# Fitting a minibinder to a MarR-family regulator

How does a small protein cover an oily surface that is bordered by charges? Nonpolar side chains must fit closely enough to exclude water, while any charged group stripped of its water needs a new partner. This is the problem posed by a largely helical site on a MarR-family transcriptional regulator from Acholeplasmataceae.

Target sequence: MDKKYLENDLHTGQARVLMYLHRNQSEVVYQKDIEAFFQIRGGTVTGMIDTLQNYEYIQRIDSEIDKRKKRIVLTPKGEEVALSAVKTTQDMENNIYELLTGQELLVFQGVVEKMNKFIDEEEAN

Starting binder, with 66 residues and three helices: SDEGAALMILIFRVLARAFIPKFGPNSKETKDLKKFFLNIVKYVRKDLGNPEHAAMLQSVVDDEFN

Folding the sequences together gives this model.
Amino acid sequence: MDKKYLENDLHTGQARVLMYLHRNQSEVVYQKDIEAFFQIRGGTVTGMIDTLQNYEYIQRIDSEIDKRKKRIVLTPKGEEVALSAVKTTQDMENNIYELLTGQELLVFQGVVEKMNKFIDEEEAN
Amino acid sequence: SDEGAALMILIFRVLARAFIPKFGPNSKETKDLKKFFLNIVKYVRKDLGNPEHAAMLQSVVDDEFN
Repeated sequence: MDKKYLENDLHTGQARVLMYLHRNQSEVVYQKDIEAFFQIRGGTVTGMIDTLQNYEYIQRIDSEIDKRKKRIVLTPKGEEVALSAVKTTQDMENNIYELLTGQELLVFQGVVEKMNKFIDEEEAN
Repeated sequence: SDEGAALMILIFRVLARAFIPKFGPNSKETKDLKKFFLNIVKYVRKDLGNPEHAAMLQSVVDDEFN
């Protein structure tokens, strides 16, 4: 019961960690790899990992390669949530892509050009 | 915010994937878009003081524009 409500409150950063673990599931992943990929300080990553473990989306298991470290791995529940997050992201990208017309892209290119010129001029001053 | 960074990643990817087929990968329009995205990355890194989000956005630019 309580875990279902916590799943509804999953933060974007936590979802990105799950998706990262899914994409790298054929590799050995340690906390330092997550810190390096996201460029986030270890204390913050530790909190995210602790939360995801409390949700039972990940677990820490012994590493056969380095006995001092624990591997971060998805549980079956965590893999399901990670796949759902990937699908949601892809669906949003496709929906937005399908909405864009060629004429809208031409107009937007004009906006891009003006913004770049403005920024160039501000930096020259 | 983490939600803002996720939205920006979505926007960068969709626009790059729309621009490249329409204008060509080496067109002025596509190069202008890349420059615009890199200006946003700089803003996030320097003015918002968020190197983590800037690195994620930079990674998207690298992936989509090679």

Nothing here is measured: structures and outcomes alike are computed predictions. Each step makes substitutions in the incumbent, the best binder so far, and is judged against it.

## Step 1: K22R, K28P, Y43K

Incorporating K22R, K28P and Y43K is predicted to reduce affinity sharply. In the incumbent, K22 on helix 1 rests against target G102, L105 and L106. On helix 2, K28 pairs with target E113, while Y43 has no consistent partner. The variant cannot be placed reliably. Proline, which removes a charge and can distort a helix, is one suspect.

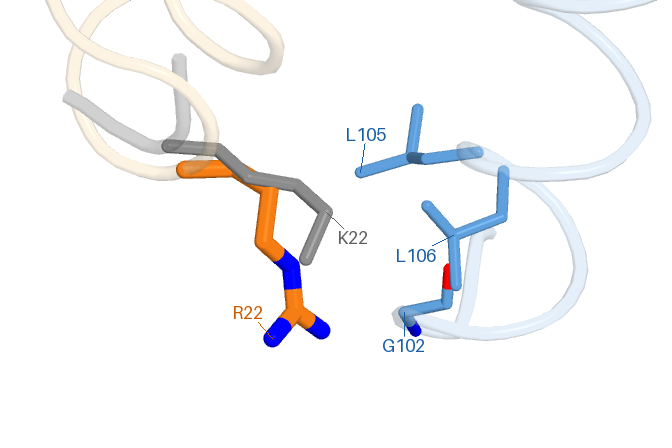
K22R beside target G102, L105 and L106, with the old side chain gray, the new one orange and target residues blue. Throughout, dashed lines are the polar contacts of just the one model drawn; some don't hold up in repeat predictions, and the text doesn't count them.

## Step 2: R13F, R17Y

It would seem that R13F with R17Y leaves predicted affinity far lower. On helix 1, R13 forms a salt bridge with target E93, and R17 grazes target E93 and Y97. No dependable complex emerges, perhaps because neither aromatic ring can balance the glutamate's charge.

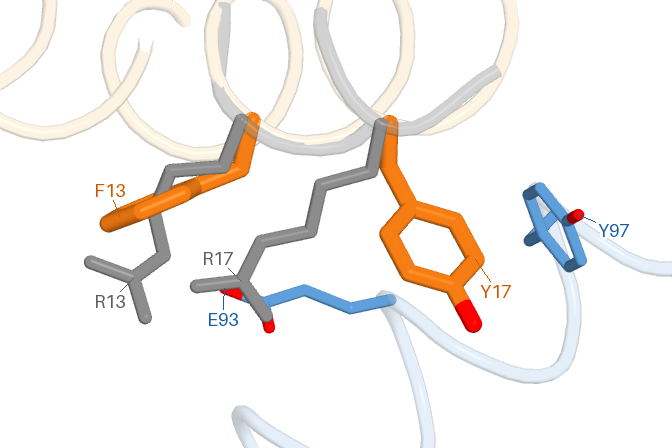
R13F and R17Y, overlaid on the incumbent's pose, near target E93 and Y97.

## Step 3: L15Y, E29F

The computed binding outlook for L15Y with E29F is strongly negative. Binder L15 sits against target F108, and E29, on helix 2, against target Q109. The new contacts are unresolved, but both rings may need more room than the interface offers.

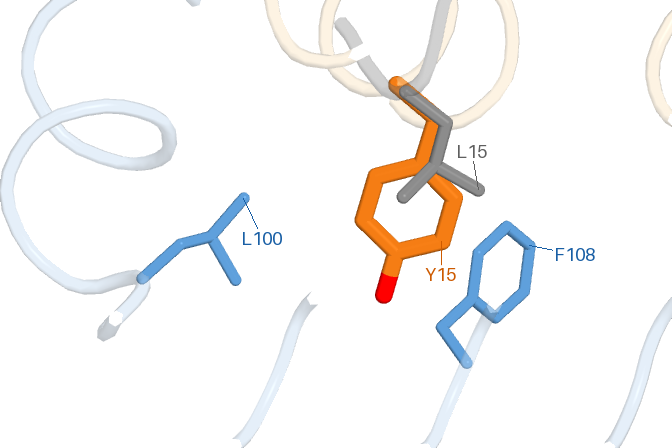
L15Y beside target L100 and F108.

## Step 4: D2E, A18Q

When you put D2E and A18Q into the binder, predicted affinity falls. At the start of helix 1, D2 only brushes target T12, G13 and R16, whereas A18 nestles against target Y97 and L105. Glutamine plausibly crowds a space suited to a methyl group, although the variant's position is uncertain.

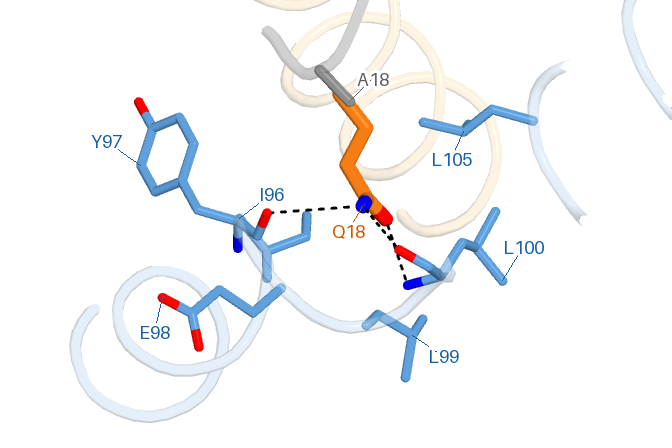
A18Q among target I96, Y97, L100 and L105.

## Step 5: L15R, E29R

With L15R and E29R, modelled binding goes down steeply. These substitutions replace the side chains that meet target F108 and Q109, and no clear binding geometry results. Burying arginine's charge where leucine meets a phenyl ring is likely to be costly.

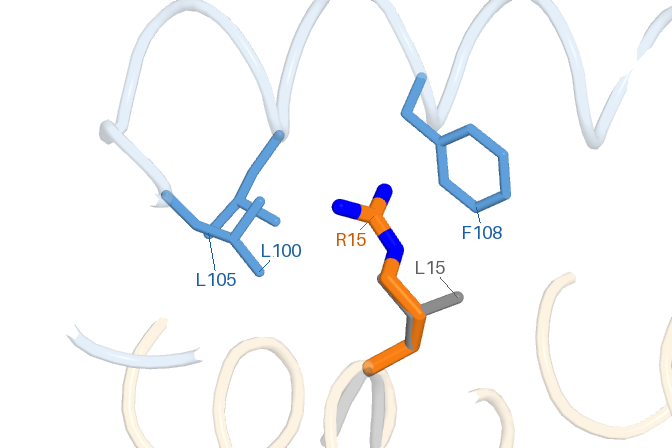
L15R, overlaid on the incumbent's pose, near target L100, L105 and F108.

## Step 6: L15R, K42E

Incorporating L15R and K42E is expected to reduce affinity greatly. Besides changing the leucine next to target F108, this pair reverses the charge of K42, which bridges from helix 2 to target E123. The complex is again unresolved. A second loss involving L15R adds to the suspicion, though repulsion between the glutamates could contribute.

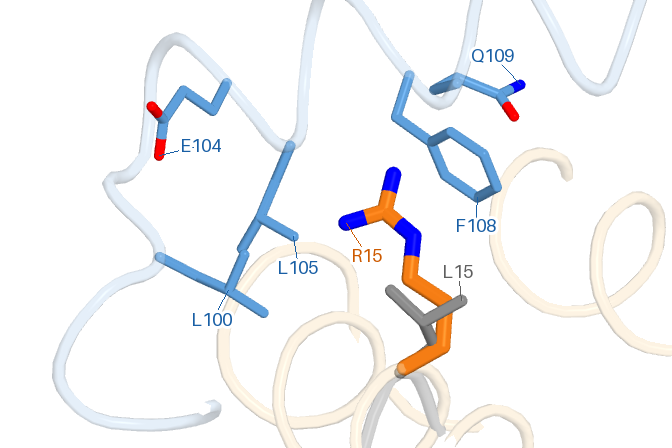
L15R, overlaid on the incumbent's pose, with target L100, E104, L105, F108 and Q109.

## Step 7: E29N, D32V

E29N with D32V appears to leave computed affinity much lower. Both original residues touch target Q109, D32 through a hydrogen bond. D32 also has a backbone hydrogen bond with target N116 and lies near the like-charged target E113. The variant has no trustworthy placement, but losing polar contacts may outweigh any relief from repulsion.

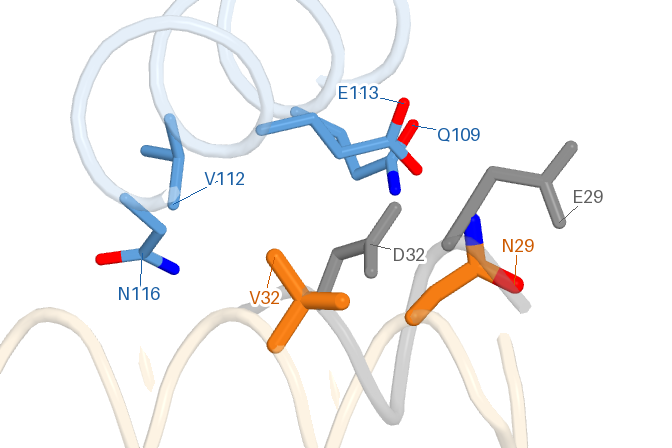
D32V and E29N near target Q109, V112, E113 and N116.

## Step 8: L10Y, K35H

For L10Y with K35H, the predicted binding outlook is very poor. Binder L10 lies against target E93 and I96, while K35 touches target N116 and pairs with target D120. The new arrangement is undetermined. Tyrosine may be too bulky, and histidine, shorter and mostly neutral, is a doubtful stand-in for lysine.

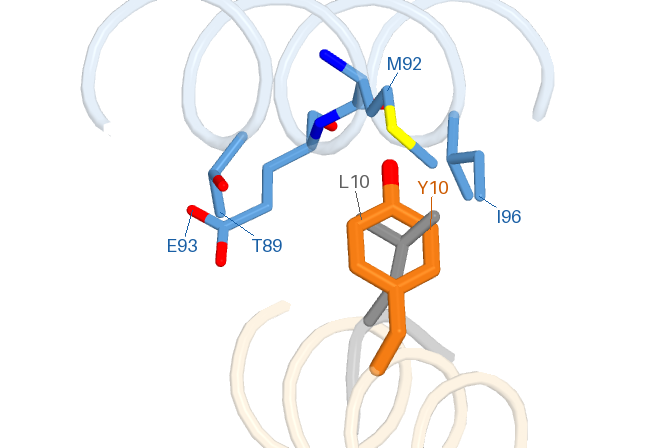
L10Y beside target T89, M92, E93 and I96.

## Step 9: R13Y, A55S, M56D

When R13Y, A55S and M56D enter the binder, predicted affinity falls heavily. Tyrosine cannot keep the salt bridge to target E93. On helix 3, A55 meets target Q39 and M56 skims target R16 and F38, and both positions become more polar. Without a reliable complex, these effects cannot be separated. The starting design remains the incumbent.

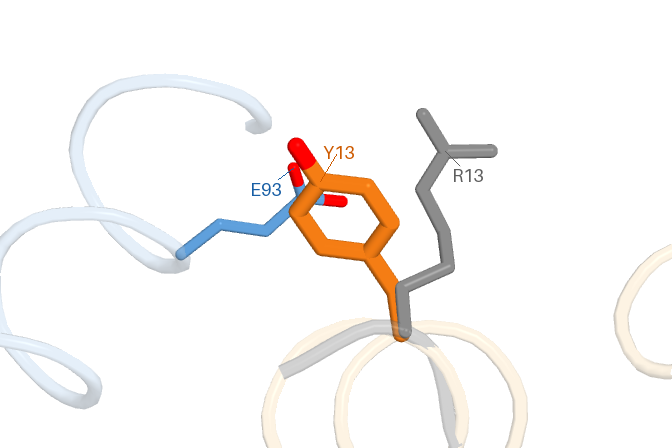
R13Y, overlaid on the incumbent's pose, beside target E93.

## Step 10: E52A, S59H

With E52A and S59H, modelled binding goes up markedly. Binder E52 presses on target loop residues Q39 and I40, which alanine only grazes. S59 has no regular partner, but histidine lies against target F37 and hydrogen-bonds to its backbone. Elsewhere, binder D63 gains a salt bridge to target R23, and binder F23 loses touch with target L105.

Trimming one side chain and extending another may seat helix 3 better, though neither earns the credit alone. Both carry forward.

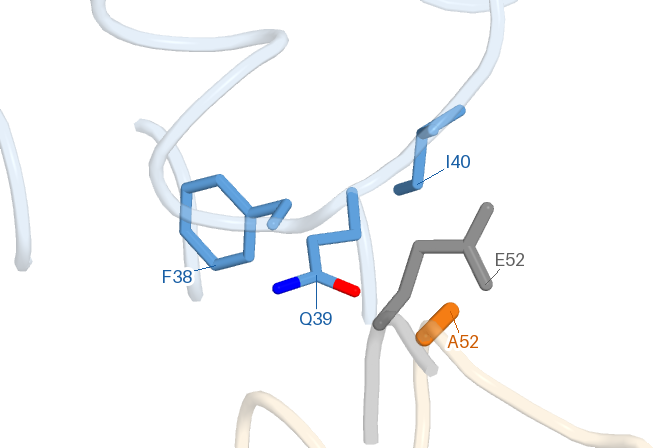
E52A beside target F38, Q39 and I40.

## Step 11: R13A, A55L

Incorporating R13A and A55L is predicted to cut affinity severely. Alanine removes a charged partner of target E93, while leucine adds bulk where a methyl group meets target Q39. Either could explain the loss, and the variant finds no convincing position.

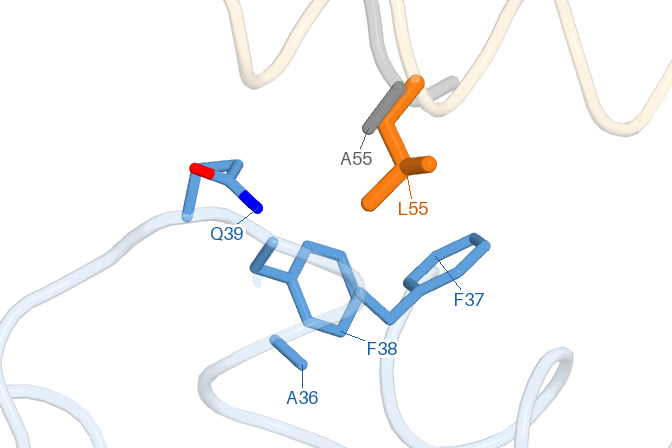
A55L near target A36, F37, F38 and Q39.

## Step 12: F23D, E29D, K35Y

It would seem that F23D, E29D and K35Y leave modelled affinity far lower. Binder position 23 gives up target L106 and merely brushes target Q109. D29 gains a hydrogen bond to that glutamine but approaches the negative target E113. Y35 still touches target N116, yet trades the salt bridge with target D120 for a hydrogen bond.

Binder R17 also shifts from target E93 to N94 and Y97, and binder K22 loses target G102 and L105. The new contacts apparently cannot repay the lost packing and ion pairs.

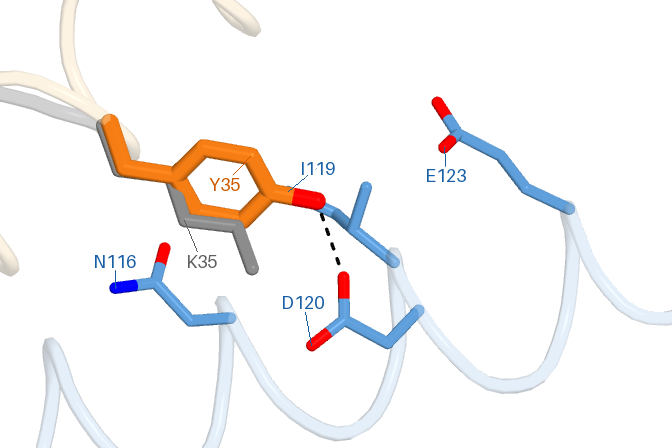
K35Y beside target N116, I119, D120 and E123.

## Step 13: D2E, A5E

The computed binding outlook for D2E with A5E is positive. Neither position holds a lasting contact in the incumbent. Afterward, E2 just reaches target D9 and T12, and E5 still has no partner, so the contacts do not explain the gain. This variant becomes the incumbent.

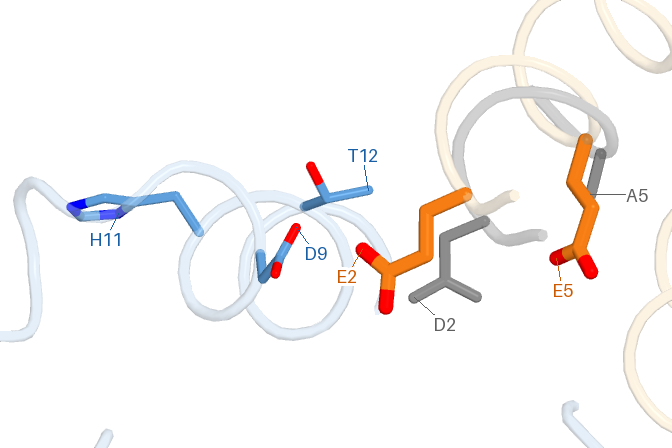
D2E and A5E with target D9, H11 and T12.

## Step 14: K22R, K35R, A55G

When you put K22R, K35R and A55G into the binder, predicted affinity falls sharply. Both arginines keep the lysines' partners, including the salt bridge to target D120, and binder E2 settles against target T12. Glycine, however, nearly loses target Q39 and may loosen helix 3. That makes it a plausible cause, without clearing the arginines.

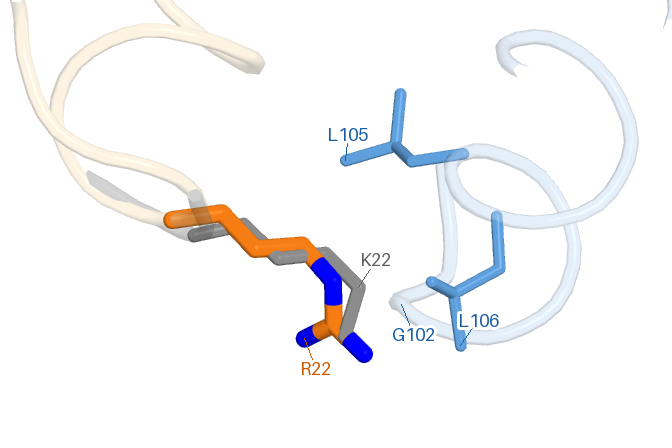
K22R beside target G102, L105 and L106.

## Step 15: I9L, R13Y, F23D

With I9L, R13Y and F23D, expected binding goes far down. Binder I9 scarcely reaches target R16, but R13 pairs with target E93, and F23 covers target L106 and Q109. The variant's contacts are uncertain. Removing an ion pair while placing a charge beside leucine offers a likely explanation.

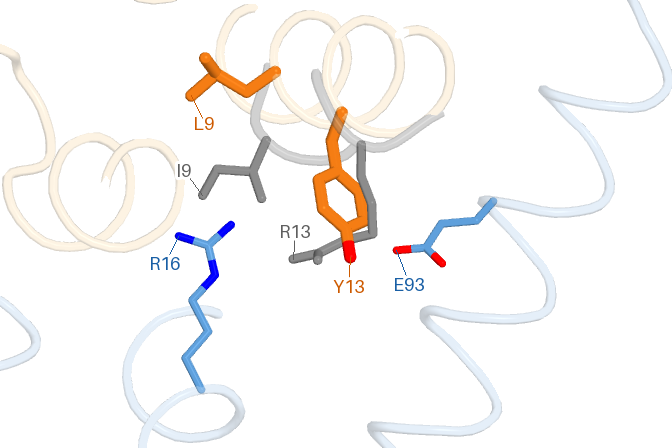
R13Y and I9L near target R16 and E93.

## Step 16: E2D, A6T, N39R

Incorporating E2D, A6T and N39R is predicted to boost affinity. On helix 2, N39 touches target I119. Arginine keeps that contact, hydrogen-bonds to the side chain and backbone of target N116, and forms salt bridges with target D120 and E123. On helix 1, T6 turns a glancing contact with target R16 into a hydrogen bond.

These gains seem to outweigh the costs: the restored D2 lies near the like-charged target D9, binder K42 loses its bridge to target E123, and binder F36 loses its backbone hydrogen bond with target N116. All three substitutions carry forward.

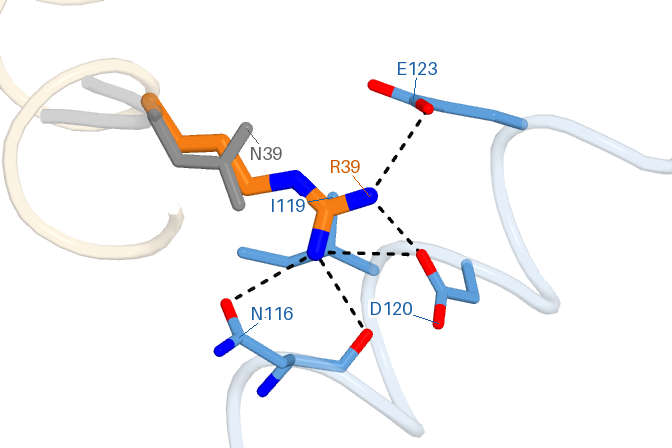
N39R beside target N116, I119, D120 and E123.

## Step 17: L10I, P21K, K22E

L10I, P21K and K22E appear to leave predicted affinity about where it was. I10 keeps target M92 and E93 but loses I96. K21 grazes target Y97, where proline has no steady contact, and E22 retains only target L105. Binder F23 regains that leucine, perhaps compensating, while binder R17 loses its bridge to target E93. The incumbent stays.

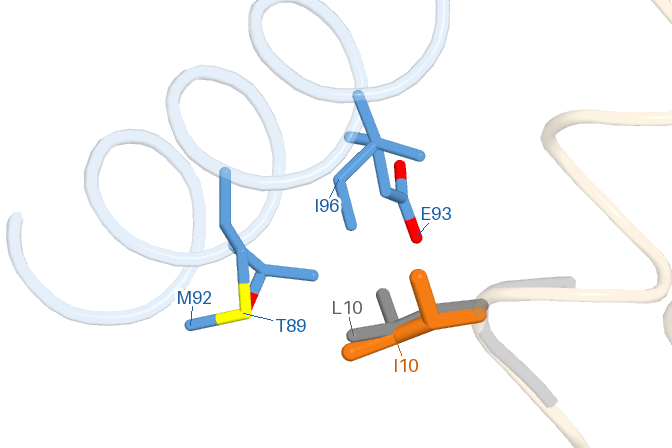
L10I beside target T89, M92, E93 and I96.

## Step 18: I9L, V14E

The modelled binding outlook for I9L with V14E is strongly negative. Binder I9 only skims target R16, whereas V14 fits against target E93, I96 and Y97. No reliable complex results, probably because glutamate brings a negative charge into a largely nonpolar space beside another acid.

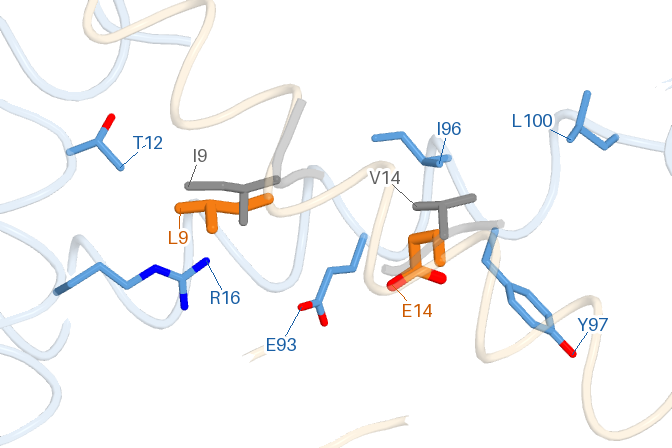
V14E and I9L near target R16, E93, I96 and Y97.

## What the target asks of a binder

The best design comes from step 16. It differs from the start by A5E, A6T, N39R, E52A and S59H, has a confidently modelled interface, and is predicted to bind far better.

Final sequence: SDEGETLMILIFRVLARAFIPKFGPNSKETKDLKKFFLRIVKYVRKDLGNPAHAAMLQHVVDDEFN

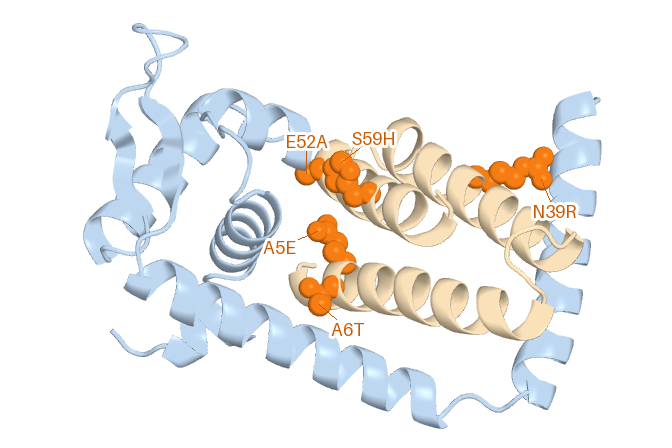
The final complex, with the target pale blue, the binder pale orange and side chains that differ from the start as orange spheres.

Because the substitutions come in groups, preferences at single positions remain inferences. On helix 1, the predictions favor a nonpolar face of L10, V14, L15, A18, F19 and F23 against target M92, I96, Y97, L105, L106 and F108. Alongside it, they favor a positive R13 for target E93 and a small hydrogen-bonding T6 for target R16.

On helix 2, they favor long, positive side chains, with K28, K35 and R39 facing target E113, D120 and E123, while binder F36 covers target V112 and M115. On helix 3, they favor alanines at 52 and 55 near target Q39, histidine at 59 against target F37, and an acidic D63 opposite target R23.

The predictions argue against adding charge or bulk to the nonpolar face, removing the arginine at 13, changing the acidic E29 and D32 near target Q109, and placing proline or glycine at helical contact positions.